Side-chain changes in a minibinder against a Wohlfahrtiimonas dehydratase

The site on this 3-hydroxy-fatty acyl-ACP dehydratase from Wohlfahrtiimonas poses a mixed chemical problem. A strand offers backbone groups that need hydrogen-bond partners, while the helices and loop beside it present largely nonpolar side chains with a glutamate among them. A binder has to cover the greasy surface without leaving the polar groups stranded. Ours is a 71-residue minibinder. All structures and binding effects described here are computed, not measured.

Target sequence: MYQSIEHYLPHKAPMILLDQVVDCADDFTRCEVTVTDDGVLAPFLTVDGLPAWFFVEIMAQTVGVWNGLRLEKVARSPAIALLLGIRNFVTDVDYAARNDHLIVRSDMVLFDEVLSNFKCELSLNGAIVASANIVAYEASTQQLTQFSN

Starting binder: NNDWEFEPETIDDPNPDAKDDEKETEEESNSDASTVVYFDEKTDRIVLIVTITDKKGNVTTHIARFKKKPQ

A model of the two together, with the target as the first chain:
Amino acid sequence: MYQSIEHYLPHKAPMILLDQVVDCADDFTRCEVTVTDDGVLAPFLTVDGLPAWFFVEIMAQTVGVWNGLRLEKVARSPAIALLLGIRNFVTDVDYAARNDHLIVRSDMVLFDEVLSNFKCELSLNGAIVASANIVAYEASTQQLTQFSN
Amino acid sequence: NNDWEFEPETIDDPNPDAKDDEKETEEESNSDASTVVYFDEKTDRIVLIVTITDKKGNVTTHIARFKKKPQ
């Protein structure tokens, strides 16, 4: 059973753009959100729905959730900064329409204790429409130096 | 939880001097991006900025701001 998204991210409402964690493991995290007028995305909706540029932040938050879940397992504070680089962002749509159900999945491609590389895919109603590669970098110098093992 | 309300504002590329038709190939859909969320103490706003840079160097910047609800 997963806690609310706010538990895993340094962000607070209104900047939480995901409804809940669907599932996760050490090498992936999957989250979901529905485009509704009474949900977390409601403030950002246009007549056409949610503009696709929000997919960048939604993907980033899914990686952030992975990091929060990881830190909770080792009882570490989520105050450690996570720096993100986003490459190869592709979207096939200009908007996610109202009532679209978004599933965002980030799969870890590489982890070497300093950098994590993810392939992120966003699906609308079961069809993948956007993707990116996200590199995450943990900024805790002491922790990174000590944990060469 | 809902102490903050959205001030919808999207600003397209504030520096549009890059030309997209001369640099575009069939790979235009691959873009680099950035996203940052911060609190702007001067305006008492939470700010989300998303920047998308295509392979031709064209930059589009999107900004969303949230202000604290009165009282």

In the starting model, the binder's second strand makes backbone hydrogen bonds from Ser31 to target Asn88 and Phe89, and from Ala33 to target Ile86. Further along, binder Thr35 hydrogen-bonds to target Glu57. The third and fourth strands cover the target's Met15 and Trp53 and their neighbours, while the first reaches its Pro14, Pro43 and Phe44. Each trial is built on the best design so far, the current lead, which at the outset is this one.

Trial 1. Valine in place of both Ser31 and Asp32 yields a predicted looser binder. In the current lead, Ser31 pairs with the target strand and Asp32 lies against target Arg87; the variant cannot be placed reliably. Valine generally suits a strand, so the cost may lie in crowding or in removing a negative charge beside the arginine.

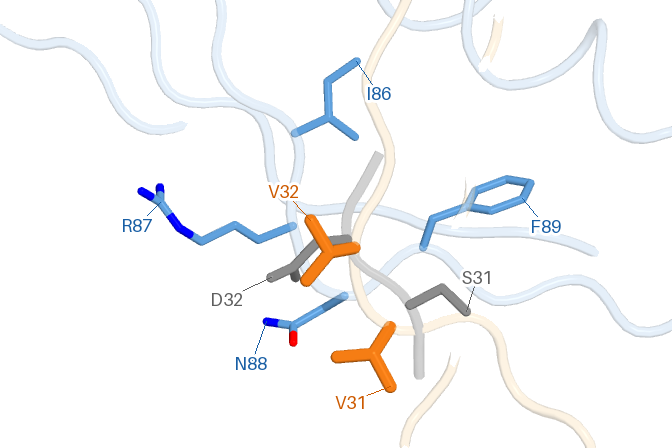
Valine in place of binder Ser31 and Asp32, with old side chains gray, new ones orange, and target Ile86, Arg87, Asn88 and Phe89 blue. Here and below, any dashes link polar atoms that lie close in one sampled model; some don't hold up in repeat predictions, and the text doesn't count them.

Trial 2. Versus the current lead, a design with glutamine in place of Phe6 and isoleucine in place of Val50 is predicted to bind worse. Phe6 normally covers target Pro43 and Phe44, and Val50 sits against target Trp53 and Val56. One nonpolar contact becomes polar and the other bulkier, but without a trustworthy model of the complex I cannot say which matters.

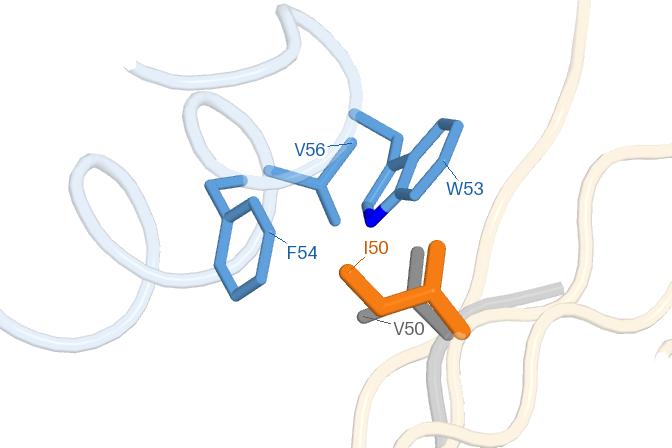
Isoleucine in place of binder Val50, beside target Trp53, Phe54 and Val56.

Trial 3. The changes are tryptophan in place of Thr10, glutamine in place of Leu48 and methionine in place of Phe66. The predicted hold on the target is looser. Thr10 only grazes target Trp53, whereas Leu48 meets the target's Met15, Phe54 and Glu57, and Phe66 its Pro14, Met15 and Phe44. No dependable arrangement emerges, though a polar amide at the central position 48 is a reasonable suspect.

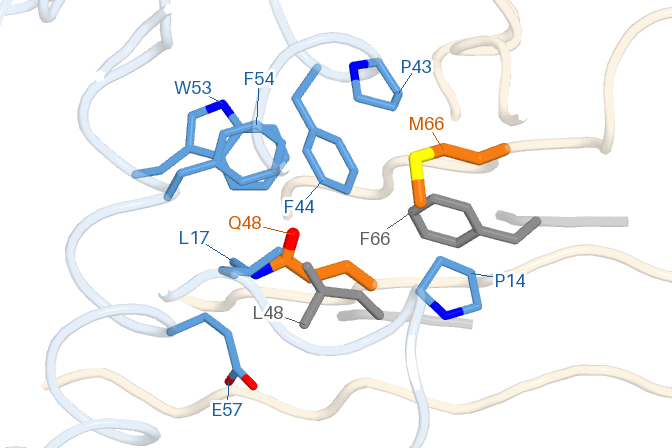
Glutamine and methionine in place of binder Leu48 and Phe66, near target Pro14, Phe44, Phe54 and Glu57.

Trial 4. Tyrosine in place of Asn30, with valine in place of Asp32, gives a binder expected to be looser. The original residues touch target Val90 and Arg87 respectively, and where their replacements sit is uncertain. Valine at 32 is shared with trial 1, which casts suspicion on it without isolating it.

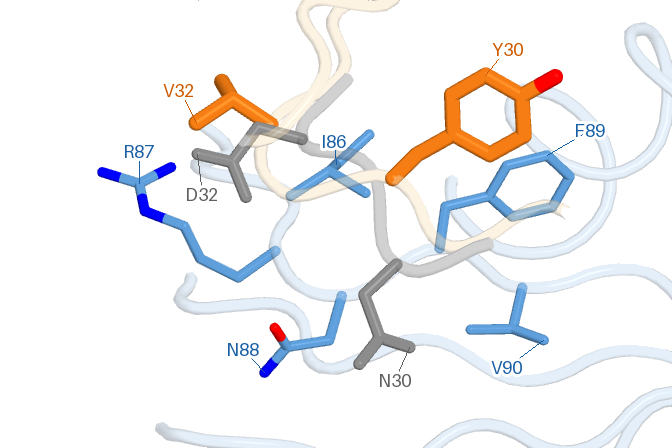
Tyrosine and valine in place of binder Asn30 and Asp32, along target Ile86 to Val90.

Trial 5. Compared with the current lead, arginine in place of Asp32 plus isoleucine in place of Ala33 gives worse computed binding. The variant finds no clear seat, so I reason from the old contacts. Arginine would bring a positive charge next to target Arg87, and isoleucine may be too large where the alanine methyl meets target Val56 and Ile86.

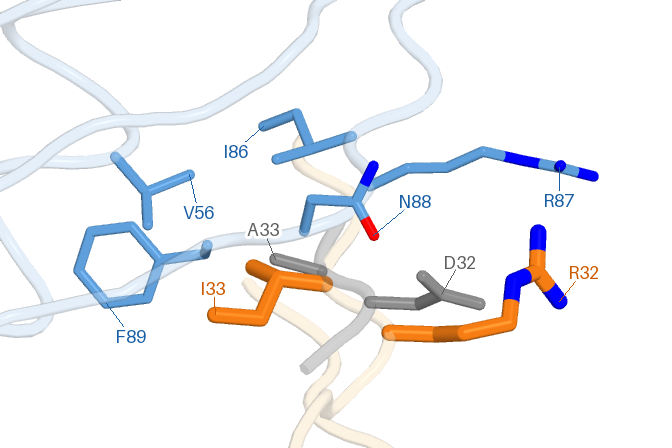
Arginine and isoleucine in place of binder Asp32 and Ala33, near target Val56, Ile86 and Arg87.

Trial 6. With tyrosine in place of Asp32 and glutamine in place of Ser34, the modelled hold is looser. Ser34 only brushes target Val56 and Ile86, so it has little contact to lose. Giving up the aspartate beside target Arg87 seems the likelier cost, although the new geometry is unresolved.

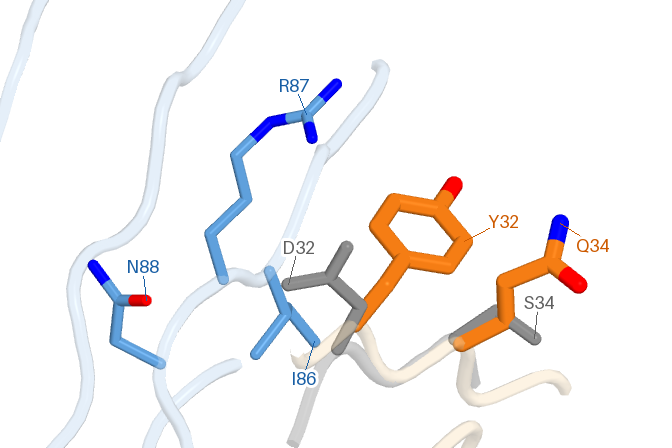
Tyrosine and glutamine in place of binder Asp32 and Ser34, beside target Ile86, Arg87 and Asn88.

Trial 7. Asparagine in place of Phe6 and phenylalanine in place of Asp32 yield a predicted looser binder. This takes a ring away from target Pro43 and Phe44 and puts one where the carboxylate meets target Arg87. An aromatic ring can stack on arginine, but no reliable complex is available to suggest that it does here.

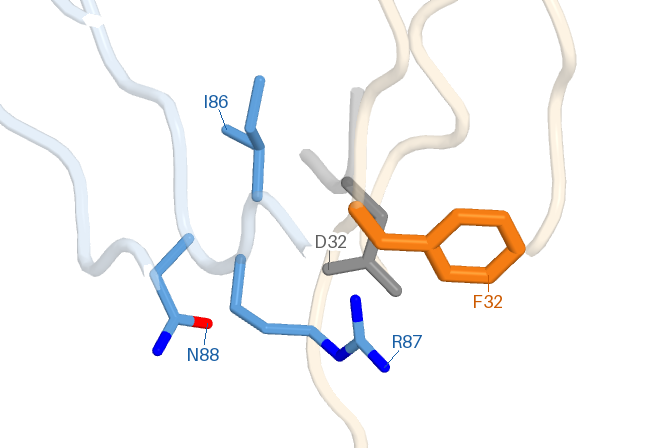
Phenylalanine in place of binder Asp32, beside target Ile86, Arg87 and Asn88.

Trial 8. Against the current lead, the variant with valine in place of Ala33 and serine in place of Thr35 is expected to bind worse. Its position on the target is uncertain. Serine keeps a hydroxyl that could reach target Glu57 but offers less surface to target Val56. Valine adds branching just where the binder's backbone bonds to target Ile86, and may hold the strands apart.

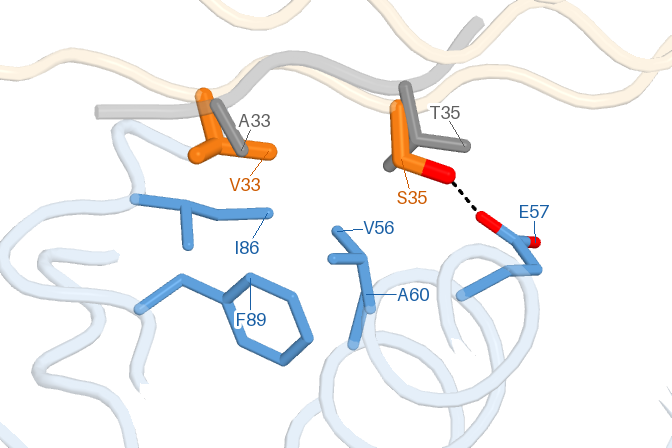
Valine and serine in place of binder Ala33 and Thr35, near target Val56, Glu57 and Ile86.

Trial 9. Here we have tyrosine in place of Ser31 and leucine in place of Ser34. The computed hold is looser. Ser31 bonds to target Asn88 and Phe89 through backbone atoms that tyrosine also has, yet the variant cannot be docked convincingly. Perhaps this closely paired strand has no room for the added bulk.

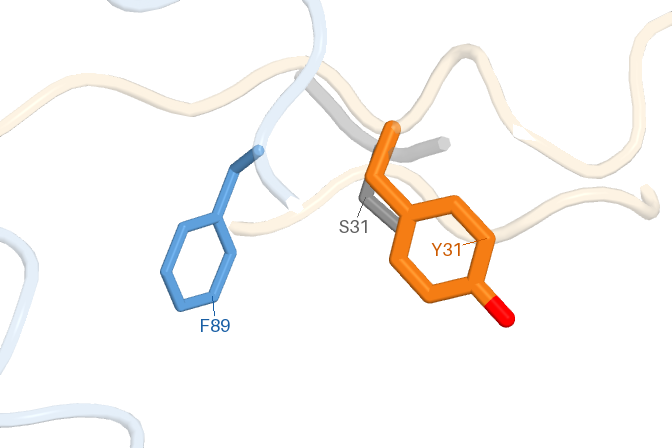
Tyrosine in place of binder Ser31, beside target Phe89.

Trial 10. Serine in place of Phe6 and isoleucine in place of Thr35 yield a binder predicted to be about equivalent to the current lead. Ser6 still touches target Pro43 and Phe44 and adds a hydrogen bond to the backbone of target Val40. Ile35 gives up the hydrogen bond to target Glu57 but rests against that residue, Val56 and Ile86. Elsewhere, binder Val37 and Phe66 gain target Pro14 and Leu41 respectively, while binder Trp4 and Ile52 lose Pro14 and Phe89. The trades appear to cancel, and the starting design remains the current lead.

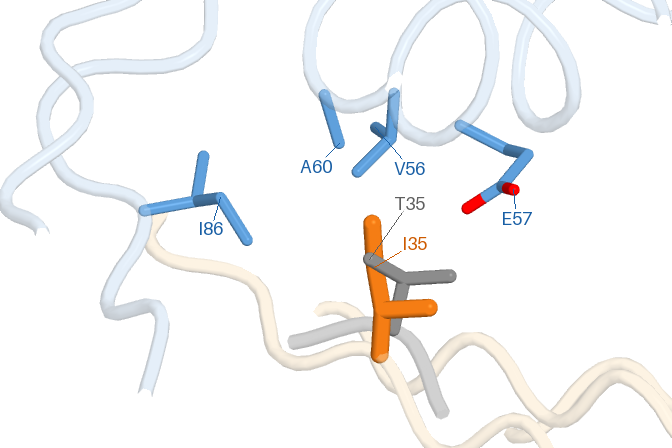
Isoleucine in place of binder Thr35, among target Val56, Glu57, Ala60 and Ile86.

Trial 11. Versus the current lead, a design with valine in place of Phe6 and lysine in place of Asn30 is predicted to bind better. Val6 keeps the contacts with target Pro43 and Phe44, so that patch apparently needs no ring. Residue 30 shifts from target Val90 to Asn88, and binder Ile52 loses touch with target Trp53. Either change could supply the gain, and both are carried forward.

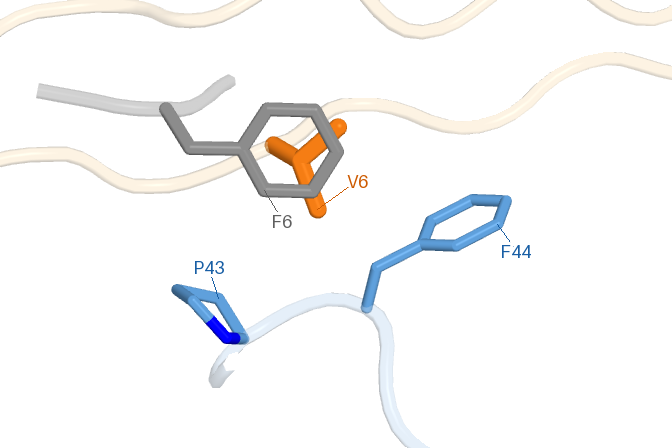
Valine in place of binder Phe6, beside target Pro43 and Phe44.

Trial 12. The changes are valine in place of Ala33, methionine in place of Val50 and lysine in place of His62. The predicted hold is far looser, and no credible complex results. In the current lead, Ala33 and Val50 share target Val56, while Val50 and His62 share target Trp53, the histidine through a hydrogen bond as well. Overfilling this cluster or losing the histidine could each explain the drop.

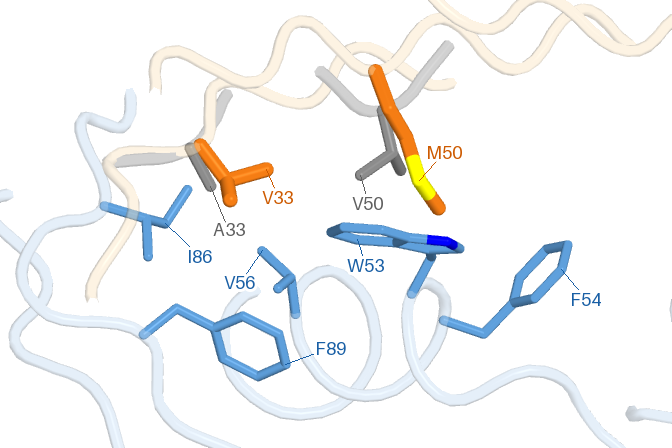
Valine and methionine in place of binder Ala33 and Val50, near target Trp53, Val56 and Ile86.

Trial 13. Threonine in place of Val6 and tryptophan in place of Leu48 produce a far looser binder in the prediction. Threonine is close to valine in shape, whereas an indole is much larger than the leucine lodged among target Met15, Trp53, Phe54 and Glu57. I suspect crowding at 48, though the variant's placement is too uncertain to show it.

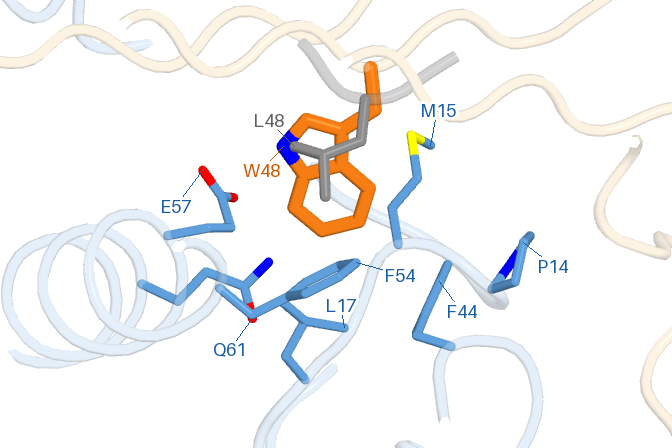
Tryptophan in place of binder Leu48, among target Met15, Phe44, Phe54 and Glu57.

Trial 14. Relative to the current lead, lysine in place of Ser29 with tyrosine in place of Ile46 gives better computed binding. Lys29, like the serine, only skims target Phe89 and Val90. Tyr46 keeps the isoleucine's partners, target Pro14 and Met15. Aromatic rings sit well against proline and methionine, which may be the advantage, but the unchanged contacts do not settle it. Both changes join the current lead.

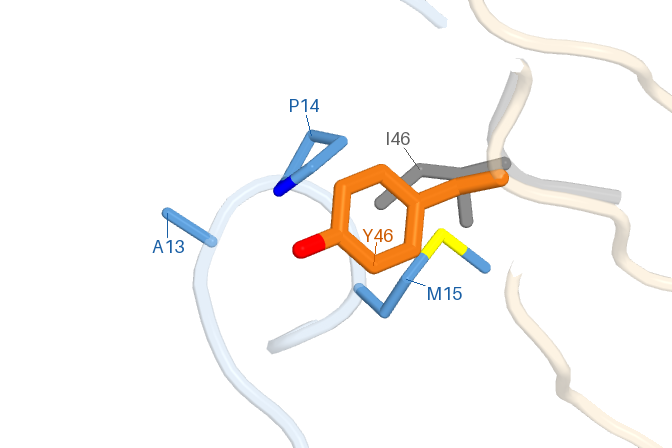
Tyrosine in place of binder Ile46, beside target Ala13, Pro14 and Met15.

Trial 15. With proline in place of Asp32 and asparagine in place of Ile52, the expected hold is far looser. Asp32 touches the target strand only lightly in this lead, as does the proline, but proline lacks a backbone NH and may distort the binder's pairing strand. Asn52 gives up most of the isoleucine's nonpolar contact with target Phe89. Contacts gained from binder Thr35 to target Ile86 and from binder Leu48 to target Met15 do not make up the difference.

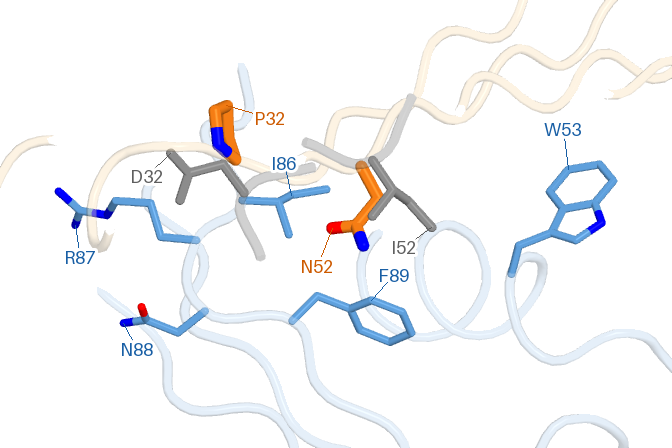
Proline and asparagine in place of binder Asp32 and Ile52, near target Ile86, Arg87 and Phe89.

Trial 16. Glutamate in place of Asp13, arginine in place of Lys55 and alanine in place of Phe66 yield a binder predicted to be far tighter. Residue 13 has no lasting target contact in either form. Arg55 hydrogen-bonds to target Asn88, which the lysine scarcely reaches. Ala66 loses target Phe44 and only grazes Pro14 and Met15, yet binder Asn2, Trp4 and Leu48 gain contact with target Pro43, Ala13 and Met15 respectively. Removing the ring may let the sheet settle closer, though no change is tested alone. All three are kept.

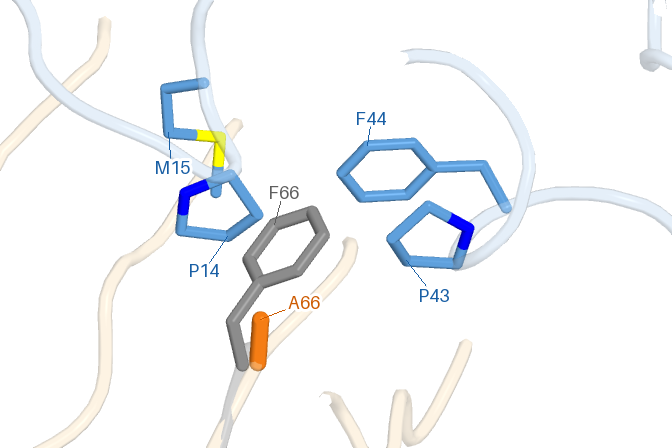
Alanine in place of binder Phe66, near target Pro14, Met15, Pro43 and Phe44.

Trial 17. Versus the current lead, a design with arginine in place of Lys29 and lysine in place of Arg55 is predicted to bind about equally well. Residue 29 goes from a glancing contact to lying against target Val90 and forming a salt bridge with target Asp92, while residue 55 loses its hydrogen bond to target Asn88. Either these effects offset each other or neither loop contact is worth much. The current lead stands.

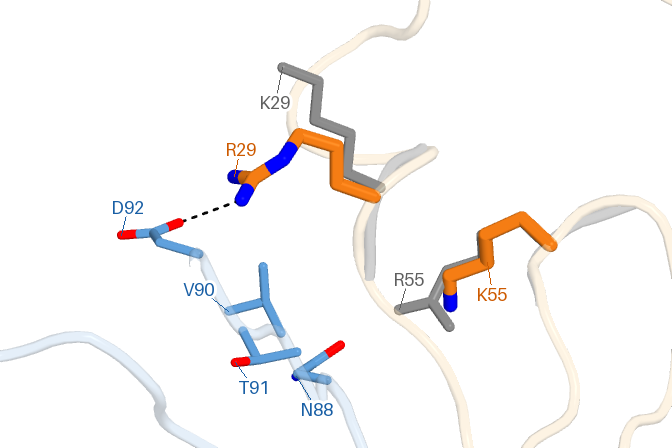
Arginine and lysine in place of binder Lys29 and Arg55, near target Asn88, Val90 and Asp92.

Trial 18. The changes are leucine in place of Asn2, phenylalanine in place of Tyr46 and alanine in place of Val50. The modelled hold is far looser. Residue 2 lets go of target Ala42 and Pro43, Ala50 keeps target Trp53 but falls short of Val56, and binder Ile52 loses target Phe89. Phe46 retains target Pro14 and Met15 and adds Lys12, making it the least obvious culprit. Binder Asp32 gains a hydrogen bond to the target's Asn88 backbone and binder Ala64 reaches Trp53, but the lost packing seems to weigh more.

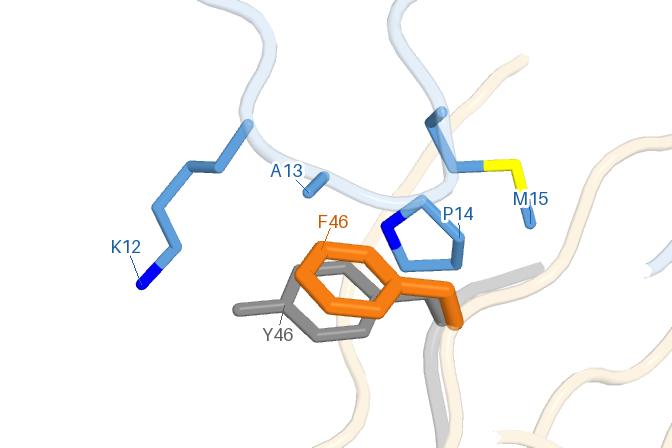
Phenylalanine in place of binder Tyr46, beside target Lys12, Ala13, Pro14 and Met15.

Trial 19. Leucine in place of Ala33, tyrosine in place of Thr35 and leucine in place of His62 give a binder expected to be far looser. In the current lead, Ala33 and Thr35 fit against target Val56, bonding to Ile86 and Glu57 respectively, and His62 leans on target Trp53. The variant has no well-defined binding mode, plausibly because large side chains on the second strand prevent a close approach.

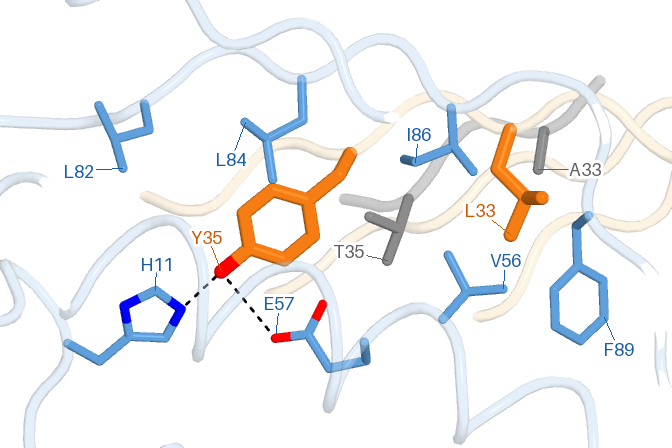
Leucine and tyrosine in place of binder Ala33 and Thr35, near target Val56, Glu57 and Ile86.

The best design of the series is the one from trial 16, predicted to bind far better than the start. It differs from the start in carrying Val6, Glu13, Lys29, Lys30, Tyr46, Arg55 and Ala66.

Final binder: NNDWEVEPETIDEPNPDAKDDEKETEEEKKSDASTVVYFDEKTDRYVLIVTITDRKGNVTTHIARAKKKPQ

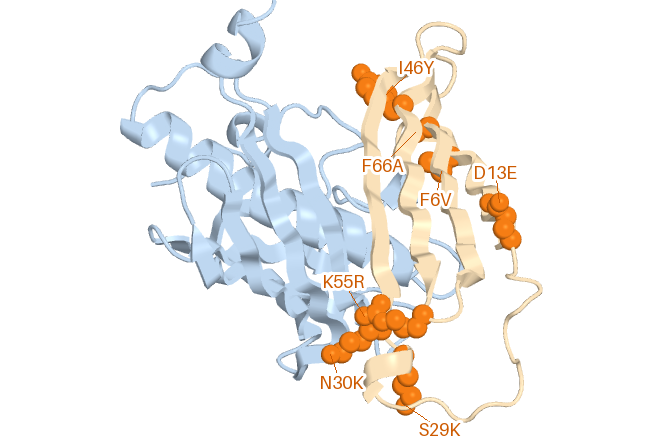
The whole final complex, with the target pale blue, the binder pale orange and side chains that differ from the start as orange spheres.

What the predictions favor for this target is a closely paired strand beside a nonpolar face of moderate bulk. Binder Ser31 and Ala33 supply the backbone bonds to target Asn88, Phe89 and Ile86, with Asp32 next to target Arg87. Every variant that enlarges Ala33 or replaces Asp32 ranks lower, though always in company with other changes. Binder position 35, facing target Val56 and Glu57, appears to suit a beta-branched residue, and its hydrogen bond may be dispensable.

On the nonpolar face, the favored designs keep aliphatic Leu48, Val50 and Ile52 against the target's Met15, Trp53, Phe54, Val56 and Phe89, with binder His62 also on Trp53. They have a compact valine at 6 against target Pro43 and Phe44, a tyrosine at 46 over target Pro14 and Met15, and just an alanine at 66. Basic loop residues near target Asn88 accompany the gains, but their separate worth is unclear. The things to avoid, on this evidence, are much added bulk or a proline in the pairing strand, polar residues at 48 or 52, a large ring at 48, and a change of size in either direction at 50.